Tuning a nanobody against a DUF3987 domain-containing protein

The target is a DUF3987 domain-containing protein from Microbacteriaceae, possibly just one domain of it: MGAQLVGKAFLFAAENELKANELRLLIWMSLKAMDQDKPPRYFAAREESAYGLGRLVPDEPQPFDANAAEATLDREAAFQRVKIATQGLVKSGAIERTRRGQAGNRAEYVLRFGKVA

The starting binder is a 117-residue nanobody (VHH): EVQLVESGGGLVQTGGSLRLSCTASGSSFSNMFLGWYRQVPGTQYELVAGILSGGGAFYEDSVKGRFTISRDNAKNTLYLQMNSLKPEDTGMYYCAGLDIITFAPSWGQGTQVTVSS

The predicted pose of the binder on its target:
């Protein structure tokens, strides 16, 4: 658990005037990262990051489900919020996207809080 | 909207003690992440200590074992007990909070701590 990282994320967010969803996502990433890692890292599927923004993503709908179109739109809206918040965090320098190699499809981020690599 | 007001700063000798208080006006104190930050003028702000809404506390290495953060939700008050004070602890101390529901940040106006040799 990254309790110290949460305190650093809060300071960074105030100094850089992060938007609400950017702050929420950065706090979530900081909670999931480990204080002792150098540098701290965050790995997650889009569904986990959406949960960190307060959205439980619905399961992928079955064909011919009466709510299939609504469920698809809800999933895409949640993922778009994650994408926008993540892009803002990268632009501000709060996080840096790094490569994970060939092990899976999860993105890896390093928590920088404005420090260069 | 939460307002934070610090008190308890002052002048103290090396090896002395102070207790800082931060009183919140408004609702939802028990759901806030709370922290103490400090700045020597002309330097960057630094995290001193923080306390999660669930009660977990953390400290920067330079104050570990000397400072204790605590909260009293019945009185809407955050505390920092500062023992074995050193001249390098001199600075303006700020209370800060993050409402975990709205993600709205709040900062106090600061209280001066001066540690003489």
């Amino acid at each position: 658990m990254g309790a110290q990282l949460v305190g650093k994320a809060f300071l960074f967010a105030a100094e850089n005037e992060l938007k609400a969803n950017e702050l929420r996502l950065l706090i979530w990433m900081s909670l999931k990262a480990m204080d002792q890692d150098k540098p701290p890292r965050y790995f997650a599927a889009r569904e986990e990051s959406a949960y960190g923004l307060g959205r439980l993503v619905p399961d992928e709908p079955q064909p011919f489900d009466a709510n299939a179109a609504e469920a698809t739109l809800d999933r895409e809206a949640a993922f778009q919020r994650v994408k926008i918040a993540t892009q803002g965090l990268v632009k501000s320098g709060a996080i840096e996207r790094t490569r994970r190699g060939q092990a899976g499809n999860r993105a890896e981020y390093v928590l920088r809080f404005g420090k260069v690599a | 909207e939460v307002q934070l007001v610090e008190s308890g700063g002052g002048l103290v000798q090396t090896g002395g003690s102070l207790r800082l208080s931060c009183t919140a006006s408004g609702s939802s104190f028990s759901n806030m992440f709370l922290g103490w930050y400090r700045q020597v003028p002309g330097t960057q702000y630094e995290l001193v200590a923080g306390i999660l809404s669930g009660g977990g506390a953390f400290y920067e290495d330079s104050v570990k074992g000397r400072f204790t953060i605590s909260r009293d939700n019945a009185k809407n008050t955050l505390y920092l007990q500062m023992n074995s004070l050193k001249p390098e602890d001199t600075g303006m101390y700020y209370c800060a909070g993050l409402d975990i529901i709205t993600f709205a940040p709040s900062w106090g106006q600061g209280t001066q701590v001066t540690v003489s040799s």

Numbering runs sequentially along each chain and follows no antibody scheme. Every structure and outcome here comes from computer prediction, with nothing measured at the bench.

The site is helical and largely nonpolar. One stretch of the target offers Ala3, Gln4, Val6, Gly7, Phe10, Leu11 and Ala14, and another offers Leu23, Arg24 and Ile27. In the starting model, the binder's Phe33 (CDR1) covers target Val6 and Gly7. In CDR2, Phe58 lies against Ala3, Gln4 and Gly7, and the backbone of Tyr59 hydrogen-bonds to Gln4. In CDR3, Ala96, Leu98 and Pro105 gather around Phe10, while Leu98 and Phe103 reach the second stretch. The binder's framework joins in through Tyr37, Tyr45, Leu47 and Trp107, with Tyr37 hydrogen-bonding to the backbone of target Gly7.

Each mutant is built on the best design so far, which I call the baseline, and is compared with it.

1. The binder carrying Y59H is predicted to outperform the starting design by a wide margin. Tyr59 in CDR2 makes a backbone hydrogen bond to target Gln4, whereas the smaller, more polar histidine has no lasting contact with the target. Nearby, binder Leu52 picks up target Gly2. The contacts don't really explain so large a gain, though a small shift in how CDR2 sits is one possibility. This mutant becomes the baseline.

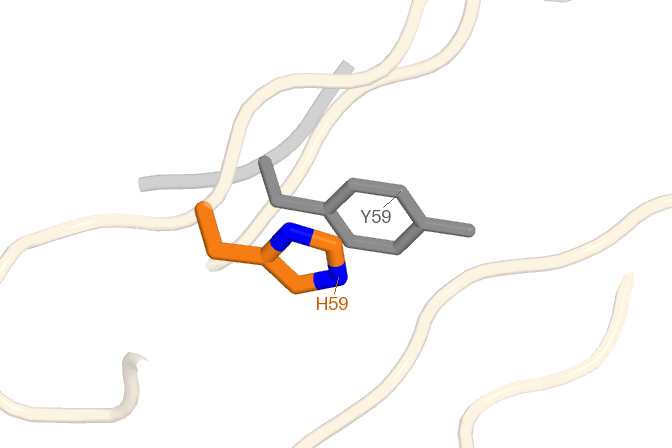
Y59H, with the old side chain in gray and the new one in orange; target residues, blue in these close-ups, are too distant to be drawn here. The close-ups each come from a single predicted structure, whose polar contacts are dashed; a bond that most other predictions lack is treated as absent in the text.

2. When G56V is introduced, the predicted complex is about as tight as before. Gly56 in CDR2 only grazes target Ala3, and valine does the same. Elsewhere, binder Leu47 gains target Lys8, and binder Leu52 trades Gly2 for Met1. Position 56 seems to be at the rim, with room for a branched side chain but little for it to grip. The baseline keeps glycine.

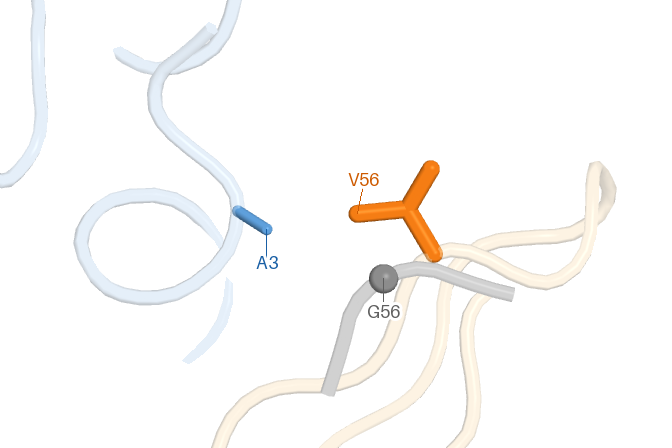
G56V next to target Ala3.

3. As a result of F58L, a great deal of predicted affinity is lost. Phe58 in CDR2 rests against target Ala3 and Gln4, and with leucine the model can no longer place the binder reliably. Leucine is still hydrophobic, so the likely requirement is the broad, flat ring, which can cover a shallow patch of helix better than a branched chain can. Phe58 stays.

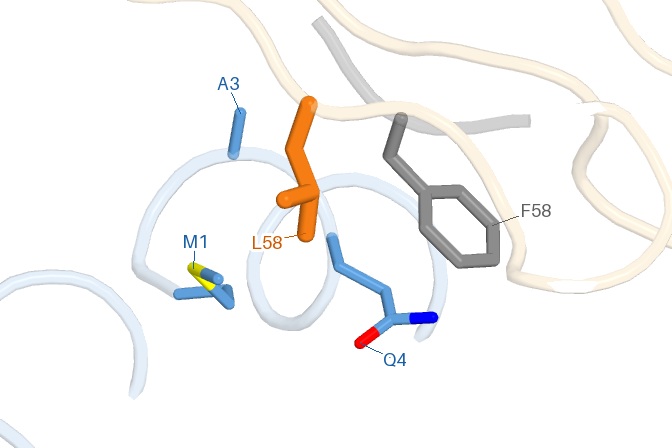
F58L with target Met1, Ala3 and Gln4.

4. Swapping in G50R is expected to leave a much weaker binder. Gly50 in CDR2 makes only glancing contact with target Ala3, and the arginine mutant has no dependable docked structure. A glycine with little contact can still matter, because it leaves space for the target to approach. A long, charged side chain probably fills that space, so the change is dropped.

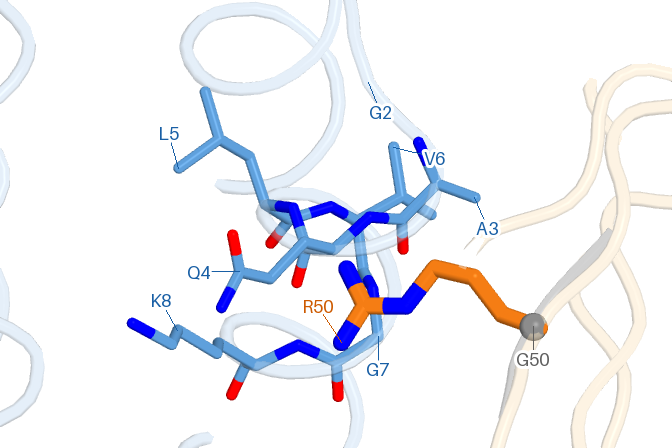
G50R laid onto the earlier design's pose, with the target stretch from Gly2 to Lys8.

5. With F33V, the binder falls far short of the baseline in predicted binding. Phe33 in CDR1 spans target Ala3, Val6 and Gly7, and valine gives no convincing complex. Those small target residues leave a low spot on the helix that suits a large ring. Valine keeps the nonpolar character but presumably lacks the reach, and it is not kept.

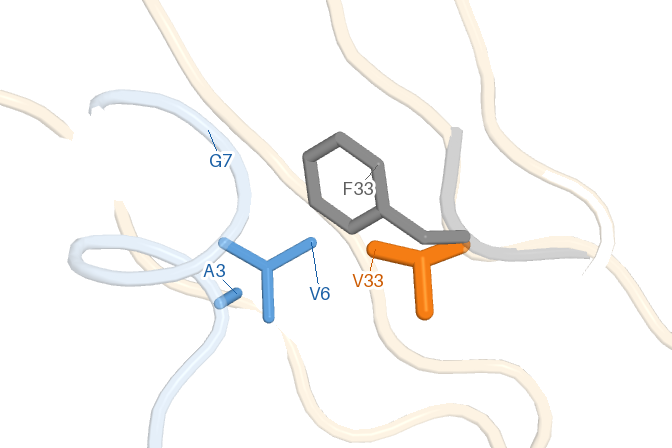
F33V laid onto the earlier design's pose, beside target Ala3, Val6 and Gly7.

6. Once A96M is introduced, the modelled complex is much weaker. Ala96, at the base of CDR3, sits against target Phe10, and with methionine the binder's placement becomes uncertain. Binder Tyr37, Leu98, Pro105 and Trp107 also surround that ring in the starting model. My reading is that alanine's methyl group completes a snug pocket that a longer side chain overfills. The baseline is unchanged.

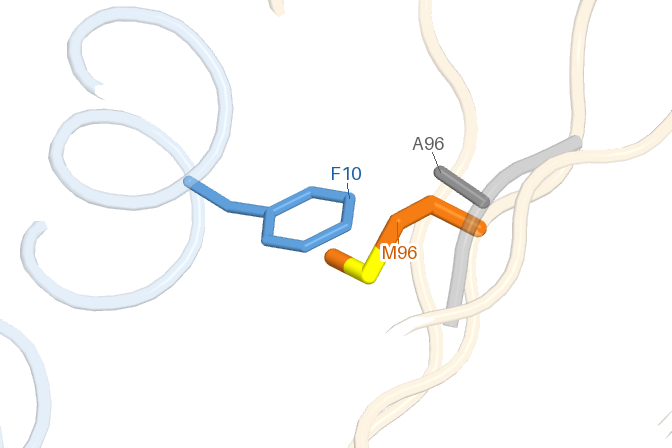
A96M beside target Phe10.

7. With F33H and G97R together, predicted affinity drops sharply. Binder Phe33 covers target Ala3, Val6 and Gly7, while Gly97 in CDR3 just brushes Phe10. The double mutant yields no trustworthy arrangement. Histidine puts a more polar ring on a nonpolar patch, and arginine adds bulk and charge near Phe10. Either could be responsible, and neither is carried forward.

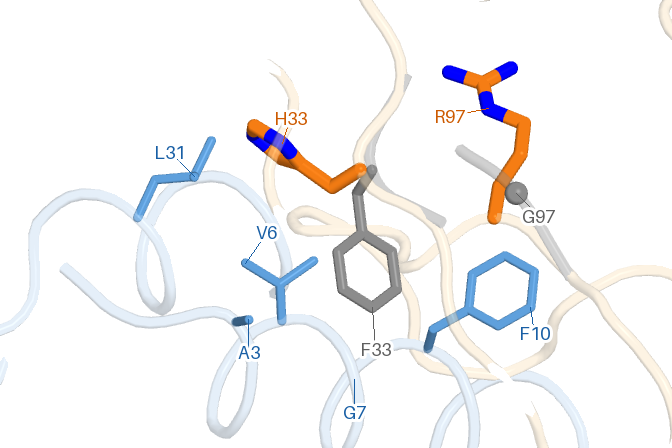
F33H and G97R laid onto the earlier design's pose, with target Ala3, Val6, Gly7, Phe10 and Leu31.

8. Swapping in P105L gives a weaker binder in the prediction. Pro105 in CDR3 touches target Phe10, and leucine keeps that contact while extending to Ala13 and Ala14. Binder Leu52 also moves from target Gly2 to Met1. So wider contact does not guarantee a better result. Proline may hold the loop in a useful shape, or leucine may nudge the binder out of position. Pro105 is retained.

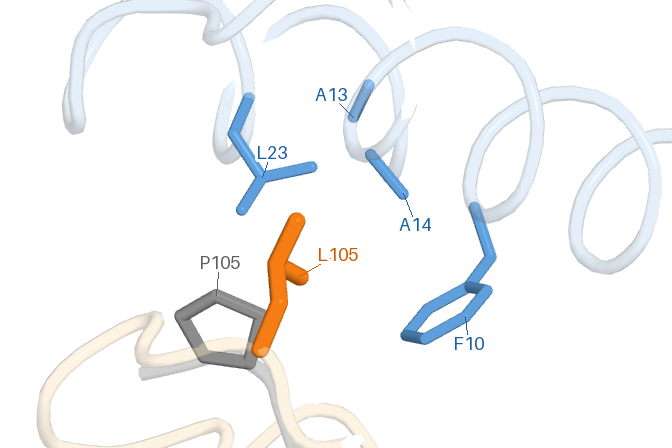
P105L, with the old binder laid onto the new pose, near target Phe10, Ala13, Ala14 and Leu23.

9. The mutant carrying F33N is predicted to underperform the baseline badly. In place of the ring lying over target Ala3, Val6 and Gly7, the binder has a short polar amide, and no reliable complex emerges. Taken with the valine mutant, this suggests that position 33 needs both size and a nonpolar surface. The phenylalanine stays.

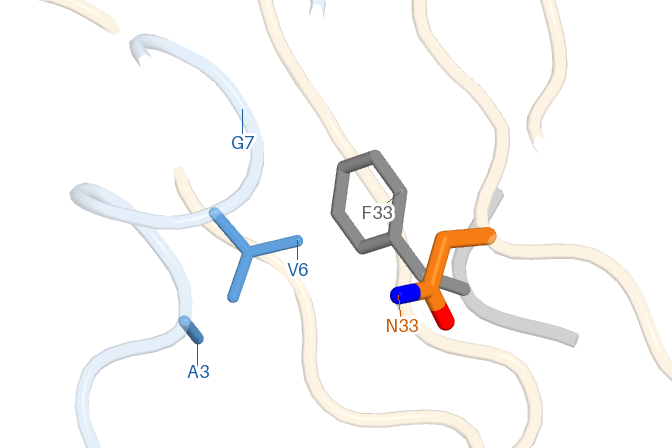
F33N with target Ala3, Val6 and Gly7.

10. When F103M is introduced, the computed binding is essentially no different. Phe103 in CDR3 lies against target Arg24 and Ile27, and methionine reaches the same residues. An aromatic ring is apparently optional here, since a long, flexible, nonpolar chain can also cover Ile27 and, presumably, the hydrocarbon part of Arg24. With nothing gained, the baseline keeps Phe103.

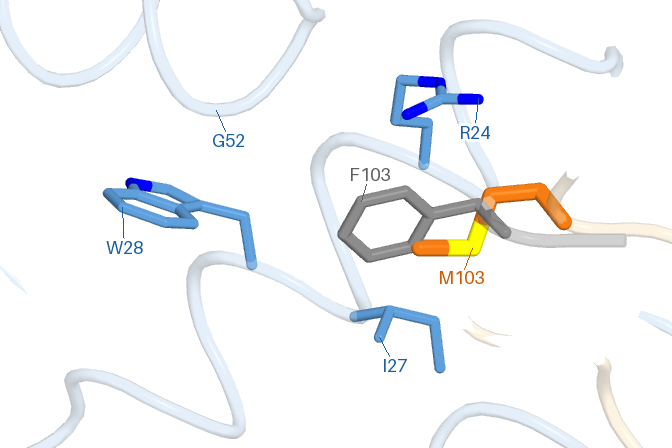
F103M among target Arg24, Ile27, Trp28 and Gly52.

11. As a result of F103Q, predicted affinity falls steeply. The model no longer settles on a complex, so nothing dependable replaces the contacts of binder Phe103 with target Arg24 and Ile27. Glutamine is about as long as methionine, which makes polarity the likely problem: its amide would have to shed water to sit against Ile27. The change is discarded.

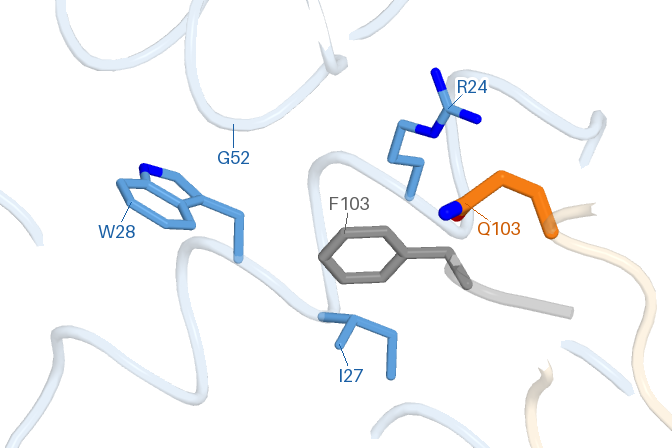
F103Q among target Arg24, Ile27, Trp28 and Gly52.

12. Swapping in F103S is expected to weaken binding. Serine still touches target Arg24 but loses Ile27, and binder Leu52 loses target Gly2. Uncovering Ile27 is a plausible cost. The penalty is milder than with glutamine, perhaps because serine is too short to push its polar group into the nonpolar patch. Phe103 remains.

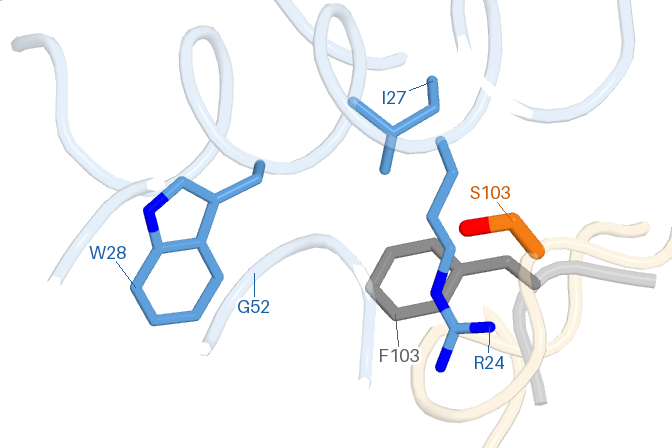
F103S among target Arg24, Ile27, Trp28 and Gly52.

13. The binder carrying G50L and L52I does far worse than the baseline in predicted binding. In CDR2, Gly50 skims target Ala3 and Leu52 contacts Gly2 and Ala3, but the double mutant cannot be docked with confidence. Crowding at position 50 would fit the arginine result. However, isoleucine also moves a branch closer to the backbone at 52, and the two effects can't be separated. Both changes are dropped.

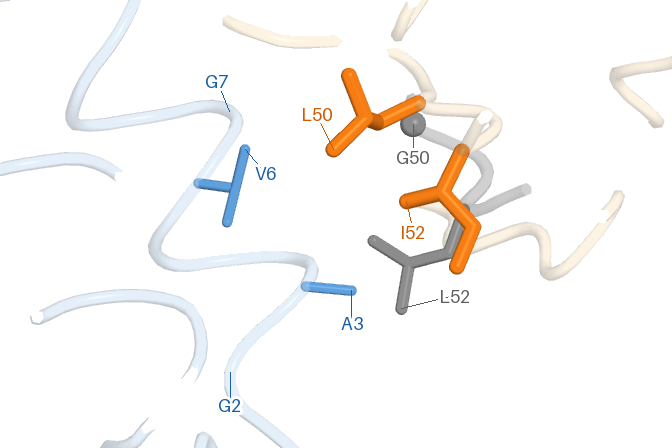
G50L and L52I with target Gly2, Ala3, Val6 and Gly7.

14. When S106P is introduced, the predicted complex is far weaker. Ser106 in CDR3 has only marginal contact with target Phe10, and proline leaves the binding geometry unresolved. That lost contact hardly explains the result. More likely, proline's rigid ring and missing backbone NH disturb the neighboring Pro105 and Trp107, both of which meet Phe10. Serine is kept.

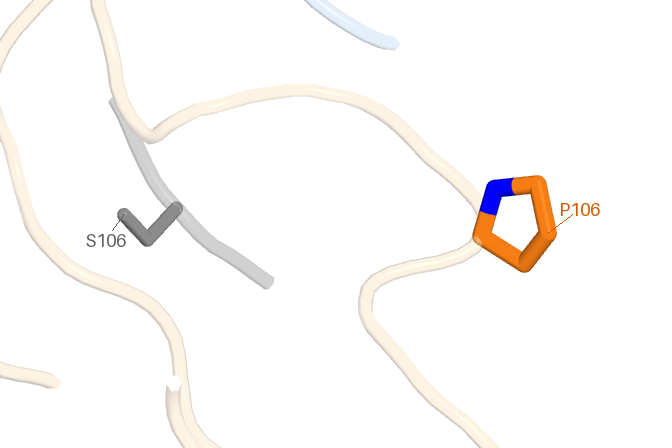
S106P laid onto the earlier design's pose, with no target residue near enough to be drawn.

15. As a result of I100M, the binder gains predicted affinity. Ile100 in CDR3 has no consistent contact with the target, whereas methionine reaches target Ile27. The longer, unbranched chain probably extends the nonpolar cover that binder Phe103 already gives this residue. This mutant, now carrying Y59H and I100M, becomes the baseline.

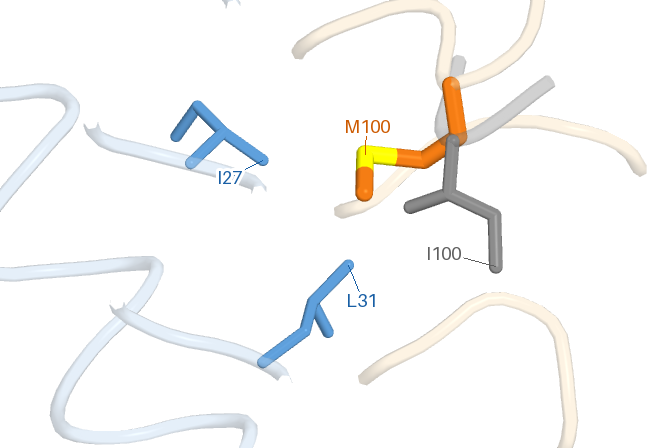
I100M near target Ile27 and Leu31.

16. Swapping in S28G and L52F together is predicted to make a stronger binder. Position 28 in CDR1 stays clear of the target as either residue. In CDR2, Leu52 touches target Gly2 and Ala3, while phenylalanine covers Ala3 and Val6. Binder Phe33 also gains target Phe10, though Tyr37 loses it and Met100 loses Ile27. A larger ring over Val6 is an appealing explanation, but glycine could be helping through the shape of CDR1, and neither change is tested alone. Both enter the baseline.

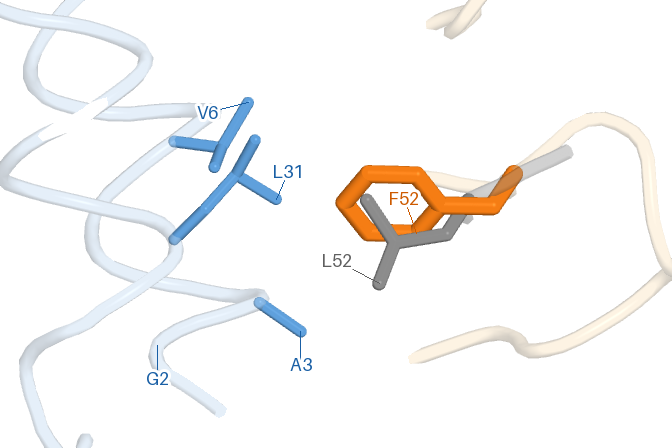
L52F with target Gly2, Ala3, Val6 and Leu31.

17. With F103I, the binder underperforms the baseline in the prediction. Isoleucine keeps phenylalanine's contacts with target Arg24 and Ile27 and adds Leu23, while the backbone of binder Thr102 gains a hydrogen bond to Arg24. These contacts don't account for the loss. Since methionine is tolerated, the shorter, beta-branched shape may fit less well or strain the loop. The baseline keeps Phe103.

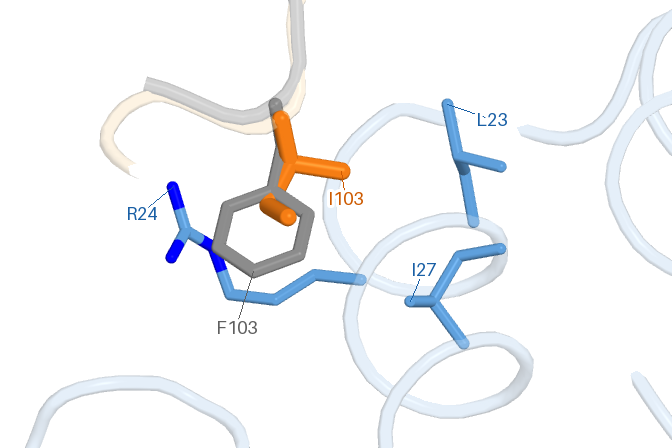
F103I with target Leu23, Arg24 and Ile27.

18. When H59Y and F103K are introduced together, the modelled complex is much weaker. In this baseline, binder His59 lightly touches target Gln4 and Phe103 sits against Arg24 and Ile27. The mutant has no credible bound structure. H59Y undoes the large gain of the first mutant, and lysine puts a positive charge beside Arg24 on a nonpolar patch. Both may hurt, in unknown shares, and neither is kept.

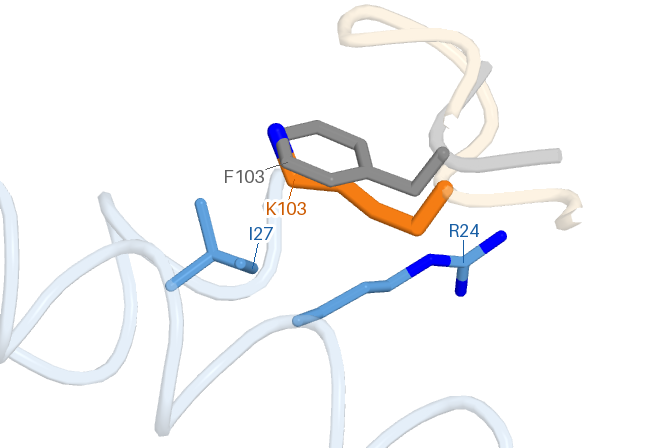
F103K beside target Arg24 and Ile27.

The best design overall is mutant 16, which carries S28G, L52F, Y59H and I100M. It is predicted to bind far better than the start, and its interface is modelled with confidence.

Final sequence: EVQLVESGGGLVQTGGSLRLSCTASGSGFSNMFLGWYRQVPGTQYELVAGIFSGGGAFHEDSVKGRFTISRDNAKNTLYLQMNSLKPEDTGMYYCAGLDMITFAPSWGQGTQVTVSS

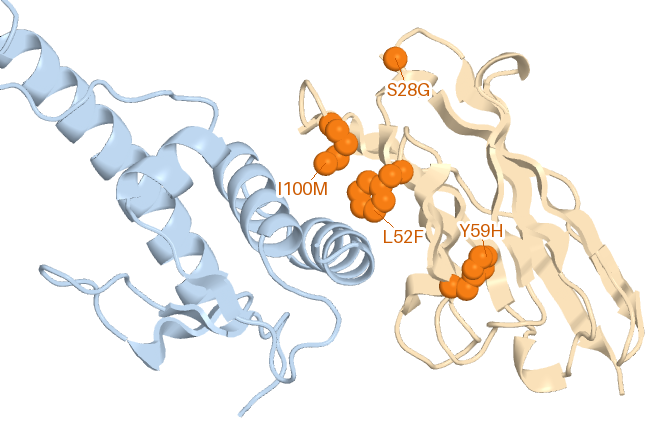
The whole final complex, with the target in pale blue, the binder in pale orange and the side chains that differ from the start as orange spheres.

So what does this target want? The predictions favor broad aromatic side chains over its Ala3 to Gly7 stretch, above all the binder's Phe33 and Phe58. Phe52 joins them, though it is supported only in combination with Gly28. Around target Phe10, they favor a small Ala96 and the original Pro105 and Ser106. Binder Leu98, Tyr37, Tyr45, Leu47 and Trp107 also form part of the final interface, but are never varied.

Against target Arg24 and Ile27, binder position 103 does best with a large nonpolar residue, either phenylalanine or methionine. Methionine is favored at 100 and histidine at 59, although neither has a firm target contact in the final model.

The predictions argue against smaller replacements for the rings at 33 and 58, added bulk at 50 or 96, leucine at 105, proline at 106, and polar or beta-branched residues at 103. Throughout, a good fit of shape and chemistry seems to count for more than simply touching more of the target.